The target is an HTH arsR-type domain-containing protein: MALLKIAQPHARAAAARSFHALADETRLRILDLLRDGERCVCELQDWLGMSQSALSFHLKTMKDAGLLIDRRQGRWVYYRLNPAGLSALEDTLSGLINHS

The starting design is a 93-residue minibinder: GIEEARRLVDEFLDRFDEFTEWQRFRIQFGIAQLMAQDPGFAEFFLERQGRLPPADLELVRRLLRRALRGERPPAPAEAIAAEFRRVFRAADQ

Co-folded model of the target and the binder:
């Protein structure tokens, strides 16, 4: 008999940060835009019609939650999905649905 | 490279209605990058610009202006063609 992963305090805190990062319509759109590979912040900004500061805040929130990875090349910043962070969320939900 | 990007743009224009707005944006972003970097590609696209709806053509013009101002990263033609191929793959699903 094993306890669900989320029963551990540090796992609960990490999951809460990740769910908090996703509890925003704009951040869900950003996830969707990144499904097919990394994008520069400039491309995301053009598509979303957002100020640089507003977009940077969203991207940082998601990065700090472990959902995104950034990469710099010169003055250009790119973001991509973090598979490990997304897999951890998937595991949390799967554990609650399919207790074992 | 650039020759593949030209062929994929022709196919994009032929199949325009099959793409989502986001997919069209990804192609059009690449078109603007290539126009800013390659005069031959710019001429190629200008000959075809009448095939875009007015709103999409205005988007390409806006993206081109930003690229010409140095507000967008340059990219090799093969990288832009690879992005186009990813869009076509997604649209075919």
């Amino acid at each position: 008999m094993a306890l669900l992963k989320i029963a551990q305090p540090h796992a609960r805190a990490a999951a809460a940060r990740s769910f908090h990062a996703l509890a925003d319509e704009t951040r869900l759109r950003i996830l969707d835009l990144l499904r097919d590979g990394e994008r520069c912040v400039c491309e995301l900004q053009d598509w979303l019609g957002m100020s640089q500061s507003a977009l940077s805040f969203h991207l940082k929130t998601m990065k700090d939650a472990g959902l995104l990875i950034d990469r710099r090349q010169g003055r250009w910043v790119y973001y991509r999905l973090n598979p490990a962070g997304l897999s951890a969320l998937e595991d949390t939900l799967s554990g609650l649905i399919n207790h074992s | 490279g650039i020759e593949e990007a030209r062929r994929l743009v022709d196919e994009f224009l032929d199949r325009f209605d099959e793409f989502t707005e986001w997919q069209r944006f990804r192609i059009q972003f690449g078109i603007a990058q290539l126009m800013a970097q390659d005069p031959g590609f710019a001429e190629f696209f200008l000959e075809r610009q009448g095939r875009l709806p007015p709103a999409d053509l205005e988007l390409v013009r806006r993206l081109l202006r930003r690229a010409l101002r140095g507000e967008r990263p340059p990219a090799p033609a093969e990288a832009i063609a690879a992005e186009f191929r990813r869009v076509f793959r997604a649209a075919d699903q």

The site on the target combines Leu33, Cys42, Glu43, Asp46 and Trp47 in helices, Trp76 and Tyr78 in strands, and Asp36, Arg39, Cys40 and Arg75 in loops. All structures and binding effects here are computed rather than measured, so they may be mistaken. Each round makes substitutions in the binder, starting from the best design so far, and is judged against that design.

## Round 1

What is the expected effect of tryptophan 22 to phenylalanine with glutamate 83 to alanine?

Result: Binding is expected to diminish. In binder helix 2, the smaller ring keeps target Leu33 and Trp47 but loses Arg39. In helix 5, Ala83 gives up a salt bridge to that same arginine. Either loss could be responsible.

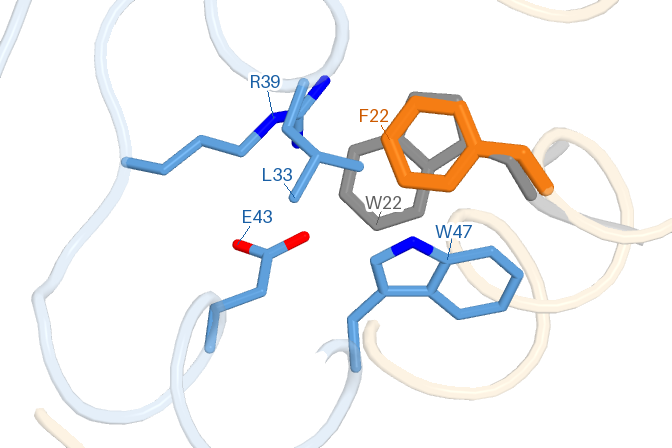
Tryptophan 22 to phenylalanine, with the old side chain gray, the new one orange, and target Leu33, Arg39, Glu43 and Trp47 blue. Each close-up shows one of several predicted models, with close polar atoms joined by dashes; the text counts only contacts that most of the models share.

## Round 2

Is arginine 72 to tryptophan with proline 73 to tyrosine beneficial, detrimental or neutral?

Result: Highly detrimental, by prediction. In the original binder loop, Arg72 touches target Cys42 and pairs with Asp46, while Pro73 rests against target Cys40, Cys42 and Trp76. The variant cannot be placed reliably, perhaps because the bulky rings do not fit.

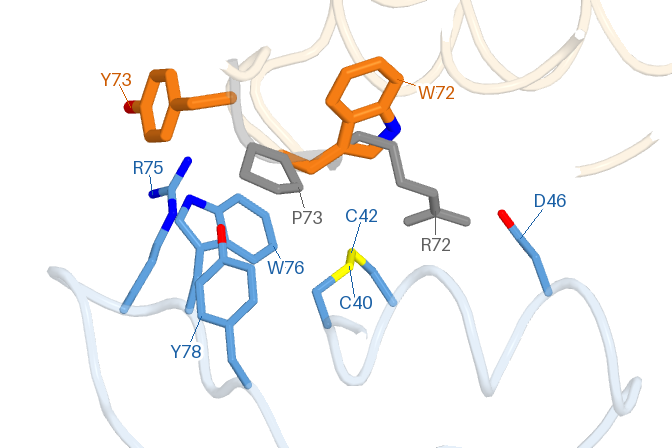
Arginine 72 to tryptophan and proline 73 to tyrosine, near target Cys40, Cys42, Asp46 and Trp76.

## Round 3

True or false: glycine 70 to proline with proline 74 to alanine weakens predicted binding.

Result: True, it weakens. The binder loop loses Gly70's backbone hydrogen bond to target Arg75 and Pro73's contact with target Cys40, although Ala74 gains a backbone hydrogen bond to target Trp76. Proline may forbid a shape that glycine allows.

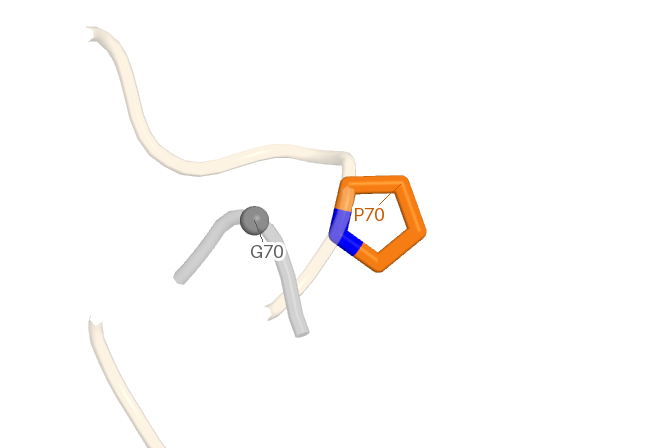
Glycine 70 to proline, with the old binder laid onto the new pose.

## Round 4

After phenylalanine 25 to methionine and phenylalanine 29 to isoleucine, does the design bind more or less avidly?

Result: Far less avidly, the prediction suggests. On binder helix 2, Phe25 originally lies against target Asp46 and Trp47, and Phe29 against target Glu43. No dependable pose emerges without these rings, so their flat faces may matter.

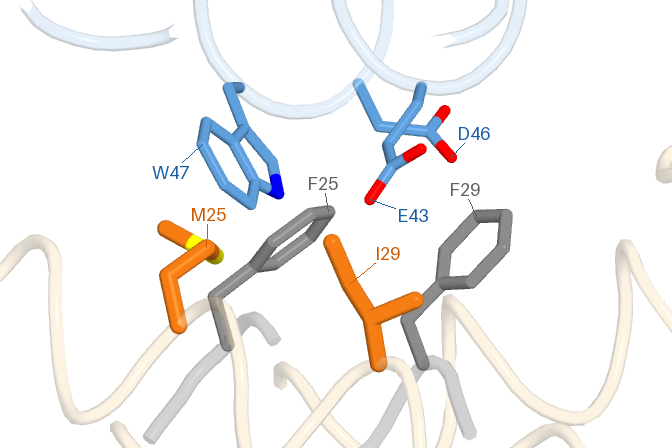
Phenylalanine 25 to methionine and phenylalanine 29 to isoleucine, beside target Glu43, Asp46 and Trp47.

## Round 5

How does glutamate 71 to tyrosine with alanine 90 to arginine look for binding?

Result: Very poor; predicted binding deteriorates sharply, and the pose is uncertain. Beforehand, binder Glu71 only grazes target Cys42 and Trp76, and binder Ala90 only grazes target Asp36. Such light contacts do not explain the drop.

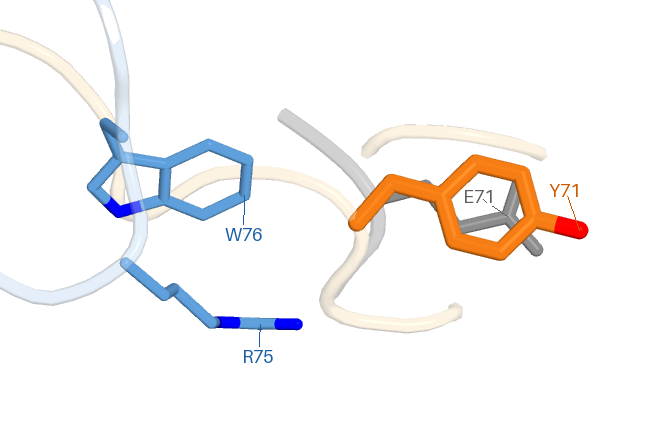
Glutamate 71 to tyrosine, laid onto the earlier pose near target Arg75 and Trp76.

## Round 6

How would you characterise the outcome of glutamine 28 to leucine with phenylalanine 29 to tyrosine?

Result: Essentially unchanged predicted binding, and the pair is not kept. Neither residue at binder position 28 steadily engages the target, and Tyr29 meets target Glu43 as phenylalanine does. The added hydroxyl appears tolerated.

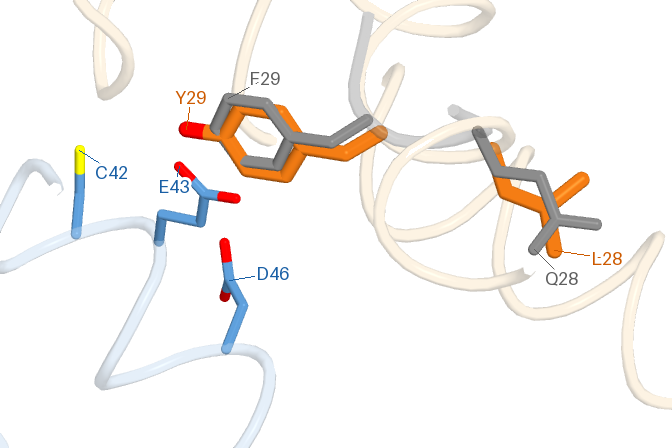
Glutamine 28 to leucine and phenylalanine 29 to tyrosine, with target Cys42, Glu43 and Asp46.

## Round 7

What is the expected effect of glutamate 21 to isoleucine with phenylalanine 25 to glutamate?

Result: Binding is expected to diminish greatly. Both original residues lean on target Trp47, and the variant has no trustworthy pose. Binder Glu25 would plausibly be repelled by target Glu43 and Asp46.

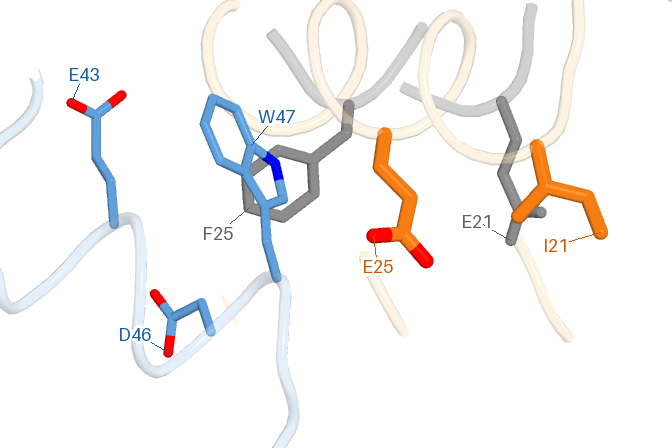
Glutamate 21 to isoleucine and phenylalanine 25 to glutamate, near target Glu43, Asp46 and Trp47.

## Round 8

Is phenylalanine 25 to tryptophan with glutamate 71 to arginine beneficial, detrimental or neutral?

Result: Predicted to be strongly detrimental. Binder Phe25's fit against target Asp46 and Trp47 gives way to an uncertain pose. Tryptophan may be too large, though the loop's charge reversal could also contribute.

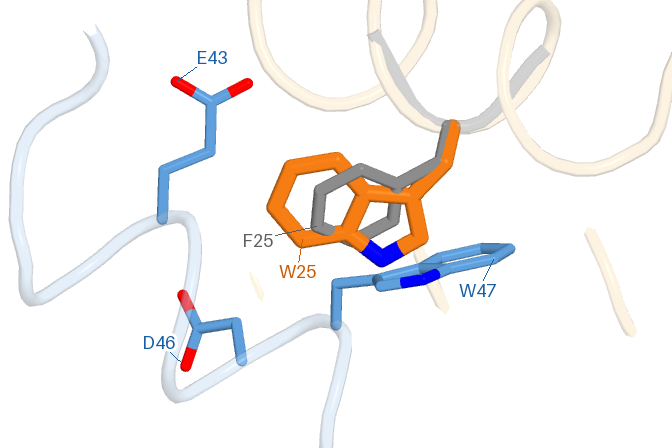
Phenylalanine 25 to tryptophan, laid onto the earlier pose beside target Glu43, Asp46 and Trp47.

## Round 9

True or false: phenylalanine 25 to valine with arginine 72 to tyrosine strengthens predicted binding.

Result: False, it weakens. Binder Val25 reaches target Trp47 but not Asp46, probably because it is too short. Binder Tyr72 replaces the salt bridge to target Asp46 with packing and a hydrogen bond, and binder Trp22 loses target Arg39.

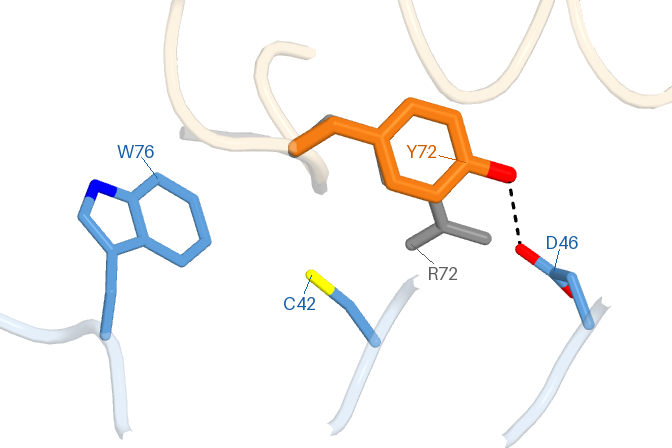
Arginine 72 to tyrosine, with target Cys42, Asp46 and Trp76.

## Round 10

After phenylalanine 25 to lysine and phenylalanine 29 to leucine, is binding more or less avid?

Result: Much less avid, as modelled. The rings covering target Glu43, Asp46 and Trp47 are gone, and no reliable pose remains. A complementary charge apparently cannot make up for them.

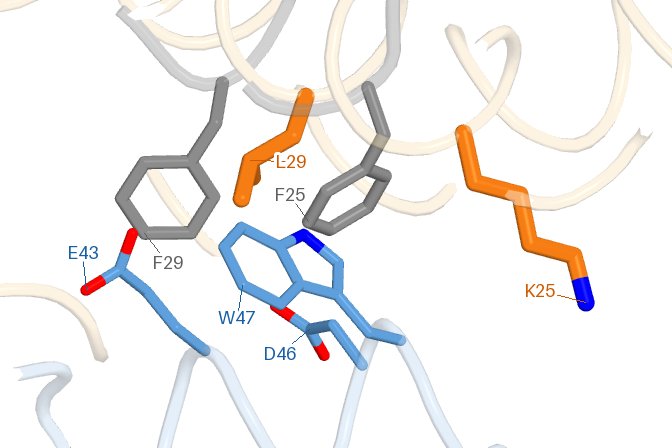
Phenylalanine 25 to lysine and phenylalanine 29 to leucine, near target Glu43, Asp46 and Trp47.

## Round 11

How does phenylalanine 25 to leucine with glutamate 71 to glutamine look for binding?

Result: Very poor; computed binding falls steeply. Binder Leu25 keeps target Trp47 but loses Asp46, suggesting that hydrophobicity alone is insufficient. In the binder loop, Gln71 stays as peripheral as glutamate, while Pro73 loses target Cys42.

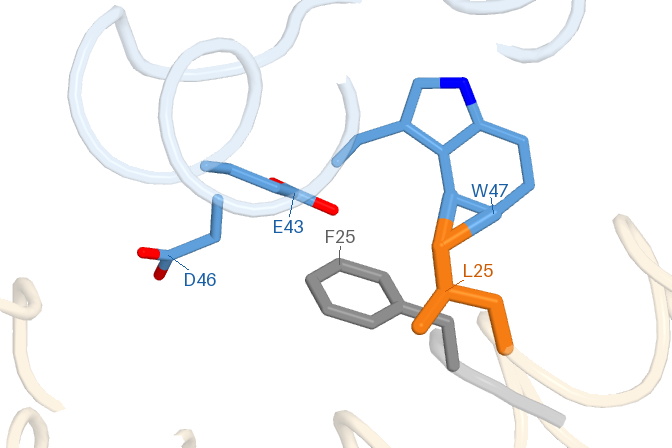
Phenylalanine 25 to leucine, beside target Glu43, Asp46 and Trp47.

## Round 12

How would you characterise the outcome of phenylalanine 25 to tyrosine with arginine 72 to methionine?

Result: Improved predicted binding, and both substitutions carry forward. Binder Tyr25 retains target Asp46 and Trp47, adds Glu43, and hydrogen-bonds to Asp46. Binder Met72 merely brushes target Trp76, while binder Arg62 takes over the salt bridge to target Asp46. A ring bearing a donor plausibly suits this aromatic and acidic patch, though neither substitution is tested alone.

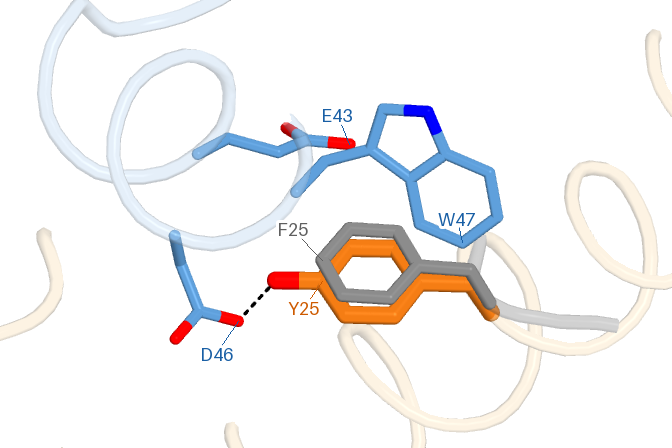
Phenylalanine 25 to tyrosine, beside target Glu43, Asp46 and Trp47.

## Round 13

What is the expected effect of leucine 63 to alanine with alanine 90 to serine?

Result: Binding is expected to diminish greatly. Binder position 63 loses a faint contact with target Asp46, and position 90 still skims target Asp36. These contacts explain little; Leu63, in helix 4, may support the binder's fold.

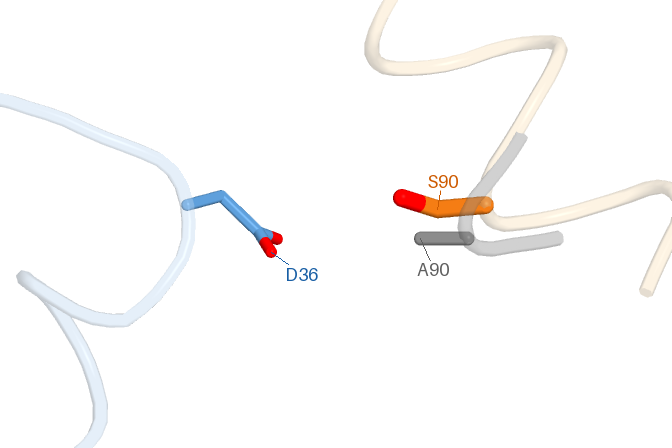
Alanine 90 to serine, near target Asp36.

## Round 14

Is glutamate 21 to alanine with leucine 59 to glutamine beneficial, detrimental or neutral?

Result: Beneficial, by prediction, and both join the best design so far. Binder Ala21 touches target Trp47 more lightly than glutamate does, and position 59, in helix 4, makes no lasting contact either way. The contacts leave the gain unexplained, though removing negative charge near an acidic surface may help.

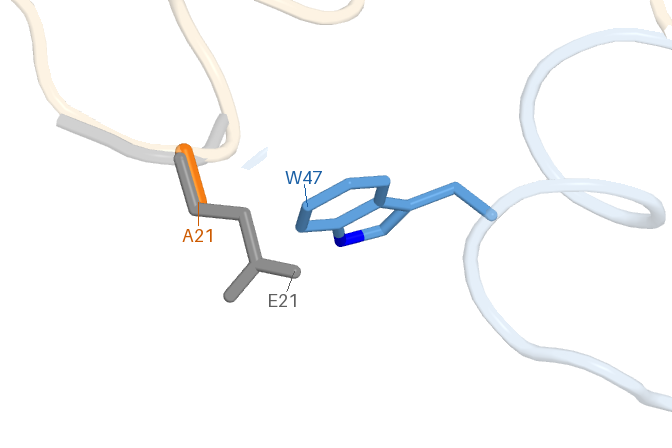
Glutamate 21 to alanine, beside target Trp47.

## Round 15

True or false: tyrosine 25 to leucine with arginine 66 to tyrosine weakens predicted binding.

Result: True, and severely. Both original residues contact target Asp46, and the variant cannot be positioned with confidence. Leucine lacks the ring and hydroxyl of binder Tyr25, which is probably part of the cost.

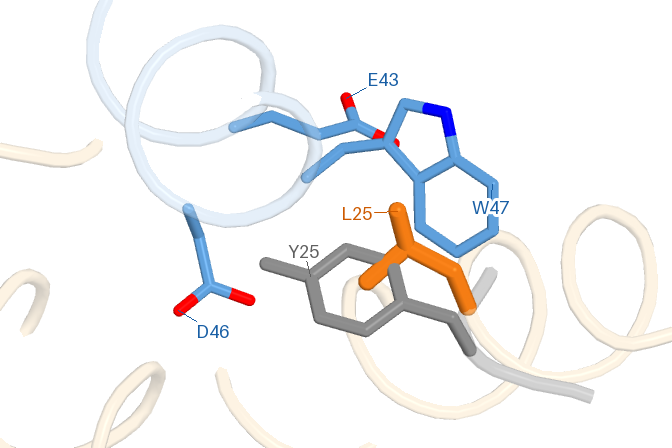
Tyrosine 25 to leucine, with target Glu43, Asp46 and Trp47.

## Round 16

After alanine 21 to lysine and tyrosine 25 to valine, is binding more or less avid?

Result: Far less avid, as modelled. Binder Lys21 finds no steady partner, and Val25 retains only target Trp47. Helix 2 appears to shift: binder Trp22 trades target Leu33 and Arg39 for target Arg29, binder Arg26 leaves its salt bridge with target Asp36 and meets Trp47, and binder Phe29 reaches target Asp46.

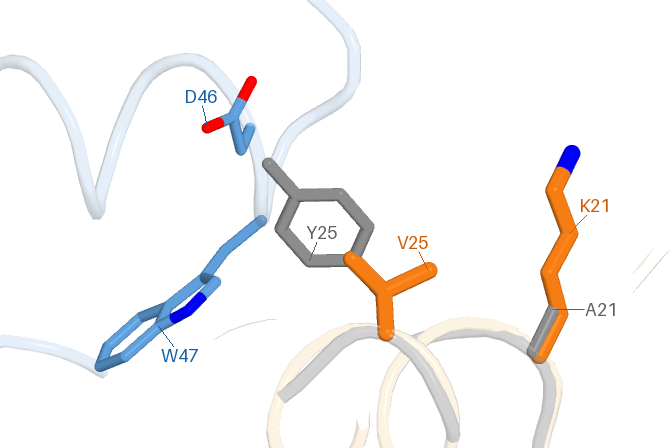
Alanine 21 to lysine and tyrosine 25 to valine near target Asp46 and Trp47, with the old binder laid onto the new pose.

## Round 17

How does arginine 62 to lysine with arginine 66 to glutamate look for binding?

Result: Poor; predicted binding deteriorates. In binder helix 4, Lys62 preserves the salt bridge to target Asp46, but Glu66 puts a negative charge beside that aspartate, where arginine previously rested. Repulsion is the likely cause.

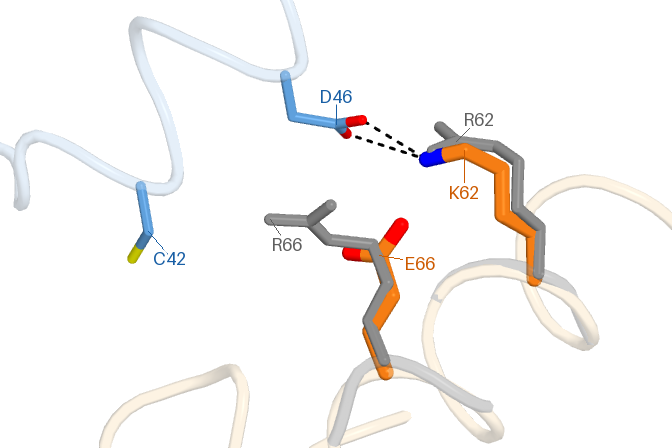
Arginine 62 to lysine and arginine 66 to glutamate, near target Cys42 and Asp46.

## The final design

The best design overall comes from round 14 and is predicted to bind far better than the start, with a confidently modelled interface. It carries glutamate 21 to alanine, phenylalanine 25 to tyrosine, leucine 59 to glutamine and arginine 72 to methionine.

Its sequence is: GIEEARRLVDEFLDRFDEFTAWQRYRIQFGIAQLMAQDPGFAEFFLERQGRLPPADLEQVRRLLRRALRGEMPPAPAEAIAAEFRRVFRAADQ

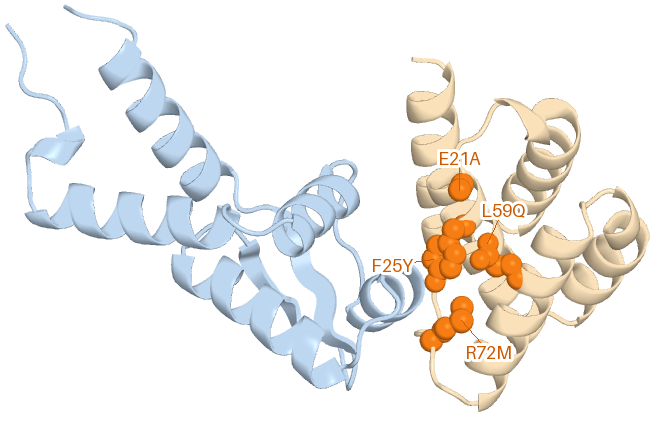
The final complex, with the target pale blue, the binder pale orange and the substituted side chains as orange spheres.

The predictions favor an aromatic face on binder helix 2: Trp22 against target Leu33, Arg39, Glu43 and Trp47; Tyr25 against target Glu43 and Trp47, hydrogen-bonding to Asp46; and phenylalanine or tyrosine at position 29. Around it they favor complementary charges, with binder Arg26 facing target Asp36, binder Arg62 and Arg66 facing target Asp46, and binder Glu83 facing target Arg39. In the binder loop, they favor Gly70's backbone bond to target Arg75 and a compact Pro73 against target Cys40, Cys42, Trp76 and Tyr78.

Because substitutions come in pairs, individual blame is uncertain. Still, the predictions argue against aliphatic, charged or oversized side chains at binder position 25, acids beside target Asp46, bulky rings at binder positions 72 and 73 together, and trimming binder Leu63.